Engineer: The target is a DUF1795 domain-containing protein from Halobacteriales: MRRRELCAGAAGLVAGLAGCAATQQEFEFESTPATFADGAVAEAGYESEGTEEVVVERTVTAGGSERDVTVTNHSTEYTREVTLAETPRSLVVAVAFSTPSMAVAGQEFNPIAAESRRELAGRMRDRIAERLDGEGPDDLAAVTERETTVLGTSTTVGVFEGTIVLEAGERQLRLLVTRVEDNQDYVVLGAAYPAELADEERPRVETLFGAVEHGEES

The starting nanobody, numbered sequentially, is: QVQLVESGGGLAKPGGSLRLSCVATGTLERIFAMGWYRQAPGKDRELVAEILSTGSINYADSVKGRFTISRDDAKNAVYLQMSDLKSEDTAVYYCNIVLLTGIGFGFKYKDYWGQGTRVTVSS

Predicted complex (target, then binder):
Amino acid sequence: MRRRELCAGAAGLVAGLAGCAATQQEFEFESTPATFADGAVAEAGYESEGTEEVVVERTVTAGGSERDVTVTNHSTEYTREVTLAETPRSLVVAVAFSTPSMAVAGQEFNPIAAESRRELAGRMRDRIAERLDGEGPDDLAAVTERETTVLGTSTTVGVFEGTIVLEAGERQLRLLVTRVEDNQDYVVLGAAYPAELADEERPRVETLFGAVEHGEES
Amino acid sequence: QVQLVESGGGLAKPGGSLRLSCVATGTLERIFAMGWYRQAPGKDRELVAEILSTGSINYADSVKGRFTISRDDAKNAVYLQMSDLKSEDTAVYYCNIVLLTGIGFGFKYKDYWGQGTRVTVSS
């Protein structure tokens, strides 16, 4: 099977290759993993939880035709232990997530392209709540924005605070999110930590965000 | 739970116009798409028009230039303005909303459907 959609010979349309490009109903998109450089991870005191694939399937309509799309995303999570009382490791987290552009017939079908930083921060809060068997109320508040450079691109980092409800009680979290495009992927960076650590943890997160690797090591 | 309420269907003359409305209620987070499908007797349900969260708008070839989709985010509503109606537009029209689900930055899709509103174009 061809990855470049090259088909030999002609279907009834001029495809340049036989029998498949004009009738293709299945598309595969896969991102290249995004990670933080090992040196930056060590310097910031984080540990990698590894990279996971997240596969999504959807039928879309593009150019008047239905197409079956399979999307493979990559998520790499990092955590850090802190000495703050009753702070589980999963409450101090950073994520590098990559998802491919899904442009078909000039139209973008990847929803990450259009999500706001508030929506992205909500996703991160919900992930943390799930891991800790807690709840994340819909109470995110914007705190500030910061400008930074990620993968050579100037971007805005949104800073939010919200509540996470655990069995042991409520905690206030600070969440940082940003998104860039790189090599036909969207790369989303996220971090969350107890609001009590805001001044202490922010420089560690900035070290990570400044050391993103994506697209290959050549 | 999401509920979709369609309105605006009915009888039209060839060359006439109708405007379909759909209002979504319930827990509506992360809307990916809002749109209209139709099903004529003996045929499969087909897309008529949709608006994606990315800003893209898709129309079936058979309705391009005659139908216009729009949405009102404050009301969680989607509209289909149908003009120059033809007998082949006769169908049950279904409102569709697609939500993004999934935990973390990954995403999955979940479709919700209305009960349908009938459009009949008399010959």
């Amino acid at each position: 099977m061809r990855r470049r959609e090259l088909c030999a010979g002609a279907a009834g349309l001029v495809a340049g290759l036989a029998g498949c490009a004009a009738t293709q109903q299945e598309f595969e998109f896969e991102s290249t993993p995004a990670t933080f450089a090992d040196g930056a991870v060590a310097e910031a005191g984080y540990e990698s939880e590894g990279t996971e694939e997240v596969v999504v399937e959807r039928t879309v309509t593009a150019g008047g035709s239905e197409r079956d799309v399979t999307v493979t995303n990559h998520s790499t999570e990092y955590t850090r232990e802190v000495t703050l009382a009753e702070t589980p490791r999963s409450l101090v987290v950073a994520v590098a997530f990559s998802t491919p552009s899904m442009a078909v017939a000039g139209q973008e079908f990847n929803p990450i392209a259009a999500e706001s930083r508030r929506e992205l921060a909500g996703r991160m809060r919900d992930r943390i709540a799930e891991r800790l068997d807690g709840e994340g109320p819909d109470d995110l508040a914007a705190v500030t924005e910061r400008e930074t450079t990620v993968l050579g691109t100037s971007t805005t980092v949104g800073v939010f605070e919200g509540t996470i409800v655990l069995e042991a009680g409520e905690r206030q979290l600070r969440l940082l999110v940003t998104r860039v495009e790189d090599n036909q992927d969207y790369v989303v960076l996220g971090a969350a930590y107890p609001a009590e650590l805001a001044d202490e943890e922010r420089p560690r997160v900035e070290t990570l965000f400044g050391a993103v690797e994506h697209g290959e090591e050549s | 739970q999401v509920q979709l309420v369609e309105s605006g269907g009915g009888l039209a003359k060839p060359g006439g116009s109708l405007r379909l409305s759909c209002v979504a209620t319930g827990t509506l987070e992360r809307i990916f798409a809002m749109g209209w499908y139709r099903q004529a007797p003996g045929k499969d349900r087909e897309l008529v028009a949709e608006i994606l969260s990315t800003g893209s708008i898709n129309y079936a070839d058979s309705v391009k230039g005659r139908f216009t989709i729009s949405r009102d985010d404050a009301k969680n509503a989607v509209y289909l303005q149908m003009s120059d109606l033809k007998s082949e537009d006769t169908a049950v029209y279904y409102c569709n909303i697609v939500l993004l689900t999934g935990i973390g930055f990954g995403f999955k899709y979940k479709d919700y459907w209305g009960q349908g509103t009938r459009v009949t174009v008399s010959s």

Analyst: All structures and outcomes here are computed predictions, not measurements.

Engineer: Do the binder edits Ser53 to Asp and Phe107 to Trp cost us binding?

Analyst: Yes, predicted binding falls sharply, with no reliable pose. Ser53 in CDR2 only grazes the target, but Phe107 in CDR3 rests against target Val56, Asn110, Pro111 and Ile112. Tryptophan may be too bulky there, and aspartate may be repelled by nearby acids.

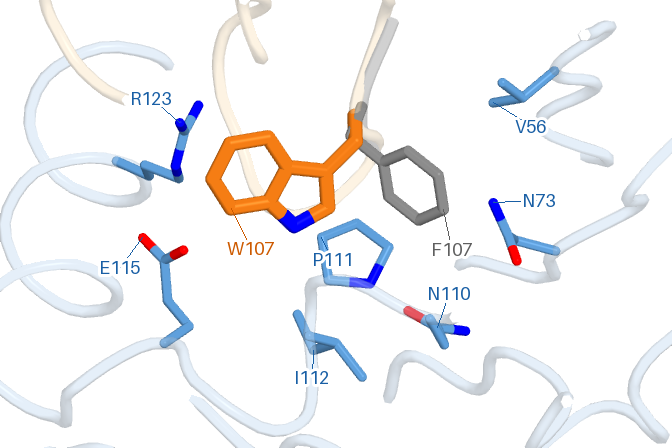
Phe107 to Trp near target Val56, Pro111 and Ile112, with the old side chain gray, the new one orange and target residues blue. Here and below, any dashes link polar atoms that lie close in one sampled model; only those that persist from model to model count as bonds in the text.

Engineer: Tag Phe32 to Ile, Leu100 to Phe and Gly104 to Leu: better, worse or tie?

Analyst: Far worse, with no dependable placement predicted. Phe32 in CDR1 covers target Phe109 and Pro111, and Leu100 in CDR3 shares that proline. Gly104, also in CDR3, skims the target's helical Arg123 and Arg127. Lost aromatic contact or added crowding could be responsible.

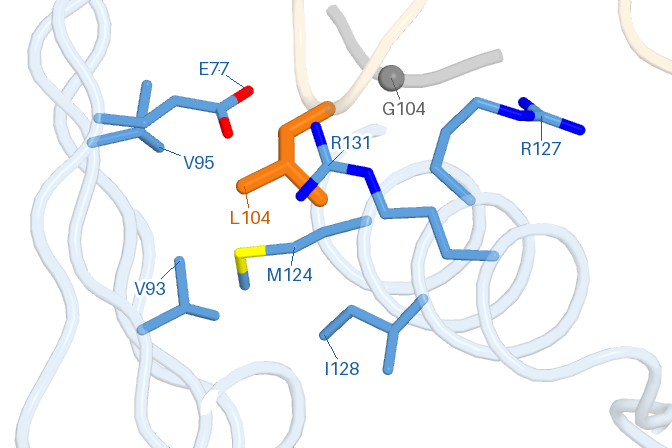
Gly104 to Leu near target Met124, Arg127 and Ile128.

Engineer: Do Arg30 to Ile, Leu100 to Tyr and Phe107 to Tyr make a weaker or stronger partner?

Analyst: Much weaker, the model suggests, and its position is uncertain. Replacing Arg30 in CDR1 removes a positive charge beside target Arg123, but also their packing. The tyrosines bring hydroxyls that may suit the surface around target Pro111 poorly.

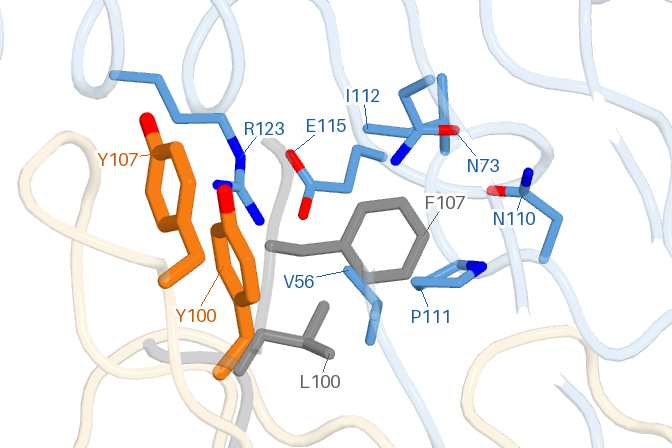
Phe107 to Tyr and Leu100 to Tyr, overlaid on the baseline pose near target Pro111, Ile112 and Arg123.

Engineer: How would Gly104 to Ser and Phe105 to His change the interaction?

Analyst: They are predicted to weaken it greatly, leaving no convincing complex. Phe105 in CDR3 nestles among target Val95, Phe97, Leu120, Met124, Val188 and Gly190. Polar histidine probably fits this greasy pocket badly, though the serine could also contribute.

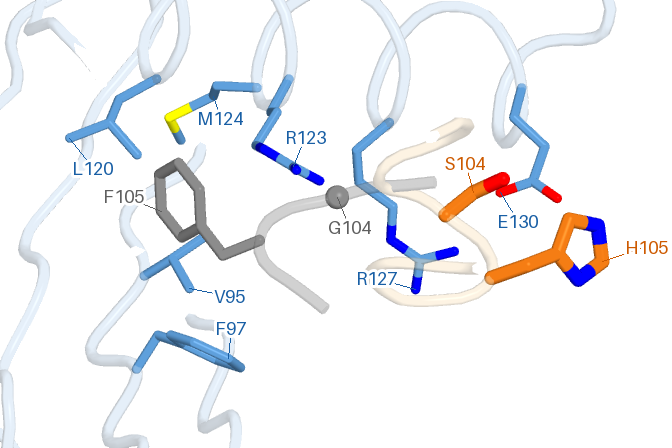
Phe105 to His and Gly104 to Ser, overlaid on the baseline pose near target Phe97, Leu120 and Met124.

Engineer: Evaluate Phe32 to Lys, Phe107 to Leu and Tyr109 to Phe against the baseline.

Analyst: The candidate probably underperforms it badly, and no pose is trustworthy. Two rings that meet target Pro111 disappear, one replaced by a charge. Binder position 109, lying against target Val56 and Arg58, loses only a hydroxyl, so I suspect the other edits more.

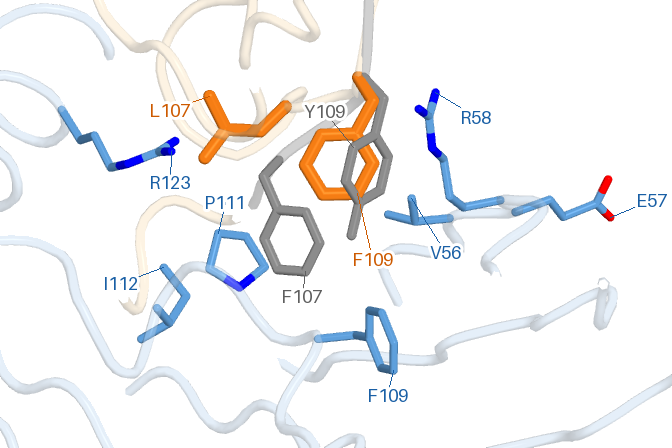
Phe107 to Leu and Tyr109 to Phe, overlaid on the baseline pose near target Val56, Arg58 and Ile112.

Engineer: Do Gly102 to Pro and Ile103 to Gly cost us anything?

Analyst: Yes, a large loss is predicted, without a settled pose. In CDR3, Gly102 has no lasting contact, while Ile103 leans on target Arg127 and Glu130. Glycine gives up that side chain, and proline restricts the backbone at 102, possibly reshaping the loop.

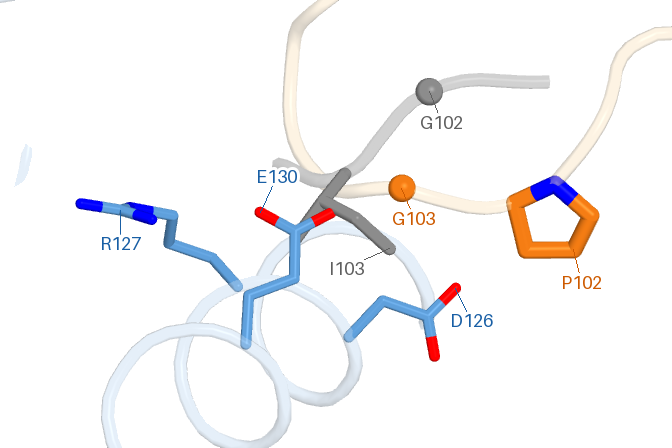
Ile103 to Gly and Gly102 to Pro near target Asp126, Arg127 and Glu130.

Engineer: How would you tag Thr54 to Asn with Gly104 to Trp?

Analyst: Far worse in the prediction, which cannot place it reliably. Thr54 in CDR2 touches target Glu108 and hydrogen-bonds to its backbone, a geometry asparagine may not reproduce. Tryptophan at 104 may also crowd the target's helix.

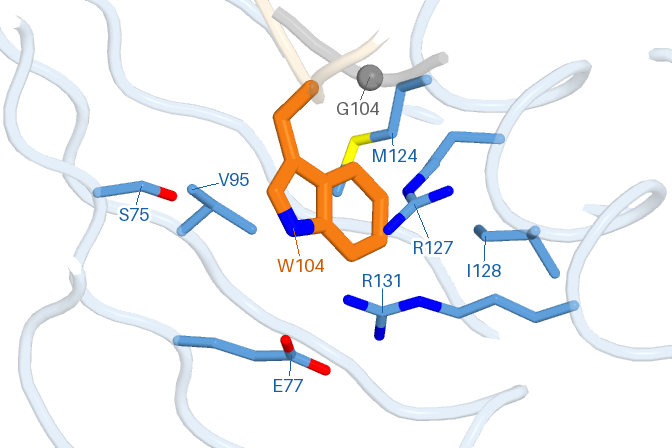
Gly104 to Trp near target Met124, Arg127 and Arg131.

Engineer: Is Thr54 to Phe with Gly104 to Gln weaker or stronger?

Analyst: Much weaker, as modelled, with no clear docking position. Phenylalanine lacks the hydroxyl to bond with target Glu108, and glutamine puts a side chain where there was none. We still have the starting design as the baseline.

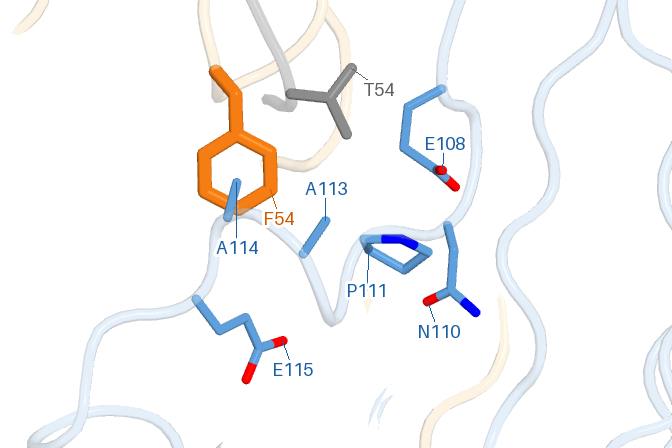
Thr54 to Phe, overlaid on the baseline pose near target Glu108, Asn110 and Pro111.

Engineer: What would Glu29 to Ser, Ile103 to Pro and Tyr109 to Phe do to the interaction?

Analyst: They are predicted to strengthen it, and all three enter the baseline. Ser29 in CDR1 removes a negative charge near target Asp138. Pro103 keeps contact with target Arg127, loses Glu130, and may stiffen CDR3. Binder Phe109 still meets target Val56 and Arg58, while binder Ser56 leaves target Gln107. Reduced repulsion and a steadier loop are both plausible causes.

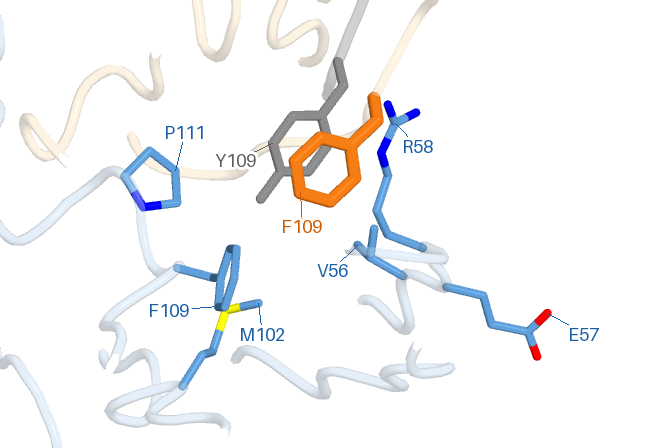
Tyr109 to Phe near target Val56 and Arg58.

Engineer: Evaluate Ser53 to Lys and Leu99 to Ile against that baseline.

Analyst: This candidate probably outperforms it, so both carry forward. Where serine only brushed the target, Lys53 lies along its Ala114 and Glu115 and forms a salt bridge with Glu119. Position 99 has no consistent contact before or after. Binder Phe105 gains target Arg123, while binder Arg30 loses a salt bridge to target Glu115. Lysine's charge match is the likelier explanation, though it is not tried alone.

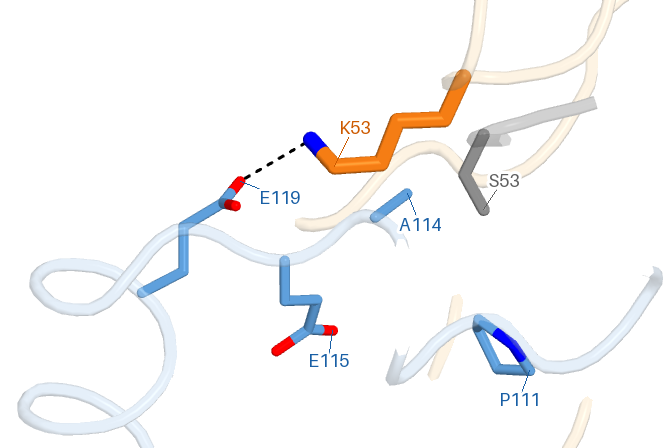
Ser53 to Lys near target Ala114, Glu115 and Glu119.

Engineer: Is there a binding cost to Phe32 to Leu with Gly104 to Val?

Analyst: Yes, a steep one is predicted, and the pose becomes unreliable. In this baseline, Gly104 hydrogen-bonds through its backbone to target Arg123, an approach that branched valine may obstruct. Leucine also lacks the flat ring that covers target Phe109 and Pro111.

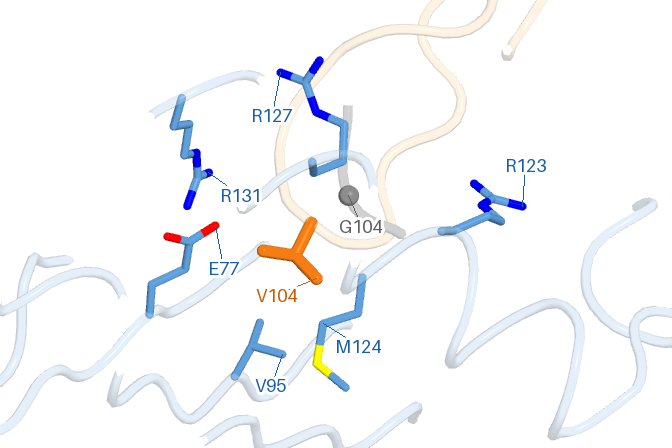
Gly104 to Val near target Arg123, Met124 and Arg127.

Engineer: Better, worse or tie for Arg30 to Tyr with Lys53 to Tyr?

Analyst: Far worse, by prediction. Tyr53 bonds to the backbone of target Asn110 and touches Pro111 and Ala114, but the Glu119 salt bridge is gone. Tyr30 makes only glancing contact where arginine pressed against target Arg123, and binder Phe107 loses target Asn73 and Asn110. The new hydrogen bond apparently cannot offset those losses.

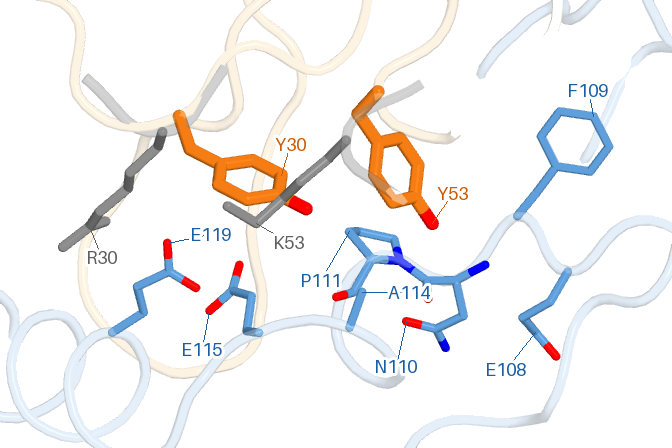
Lys53 to Tyr and Arg30 to Tyr near target Asn110, Glu115 and Glu119.

Engineer: Do Leu100 to Phe and Gly104 to Ser give a weaker or stronger partner?

Analyst: Much weaker, it appears, with no credible modelled pose. A ring may crowd target Pro111 where leucine fits, and even serine may disturb the backbone bond to target Arg123. Both edits appear in earlier poor candidates, so I cannot separate them.

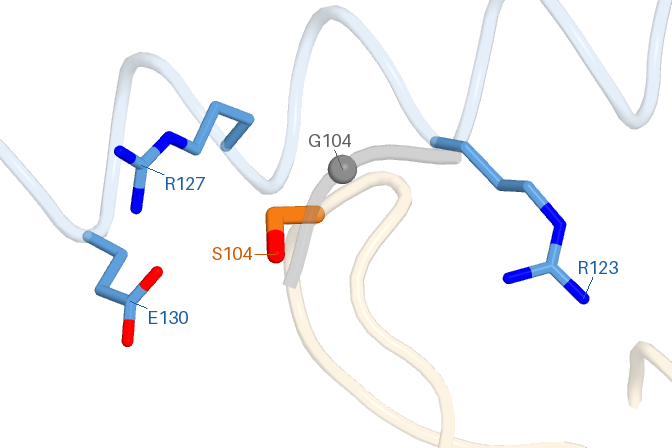
Gly104 to Ser near target Arg123, Arg127 and Glu130.

Engineer: How would Phe32 to Tyr and Leu100 to Asp change the interaction?

Analyst: They would strengthen it, the model predicts, and both are kept. Tyr32 stays on target Pro111 and exchanges packing on target Phe109 for a hydrogen bond to its backbone. Asp100 trades Pro111 contact for a salt bridge with target Arg123. Binder Lys53 gains target Pro111, and binder Ser56 and Ile57 engage target Gln107. The new polar pairings seem to outweigh the packing lost by binder Pro103 on target Arg127 and binder Phe105 on target Val95 and Leu120.

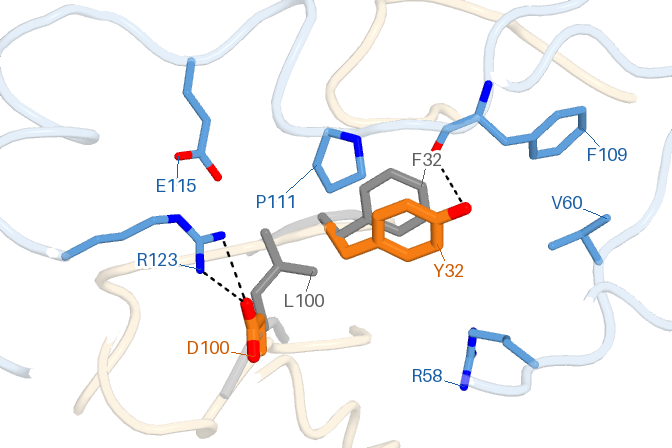
Phe32 to Tyr and Leu100 to Asp near target Phe109, Pro111 and Arg123.

Engineer: Which design is best overall?

Analyst: This baseline, predicted to be far better than the start, with a confidently modelled interface: QVQLVESGGGLAKPGGSLRLSCVATGTLSRIYAMGWYRQAPGKDRELVAEILKTGSINYADSVKGRFTISRDDAKNAVYLQMSDLKSEDTAVYYCNIVIDTGPGFGFKFKDYWGQGTRVTVSS

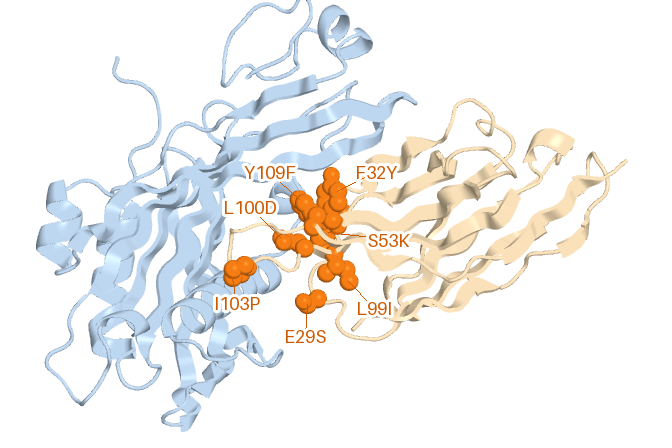
The final complex, with the target pale blue, the binder pale orange and side chains that differ from the start as orange spheres.

Engineer: What does this target want from a binder?

Analyst: The predictions favor a hydrophobic CDR3 core: Phe105 and Phe107 against target Phe97 and Ile112, and binder Phe109 against target Val56 and Arg58. Around it they favor matched charges, pairing binder Lys53, Asp100, Asp111 and Arg30 with target Glu119, Arg123, Arg58 and Asp126, respectively. Binder Tyr32, Thr54 and Asn58 supply hydrogen bonds to the target's backbone, and Gly104 probably lets CDR3 approach its helix closely.

They disfavor a side chain at binder position 104, a ring at 100, a nonaromatic residue at 32, and replacing Thr54, Phe105 or Phe107. Every candidate combines edits, so these preferences for individual positions remain inferences.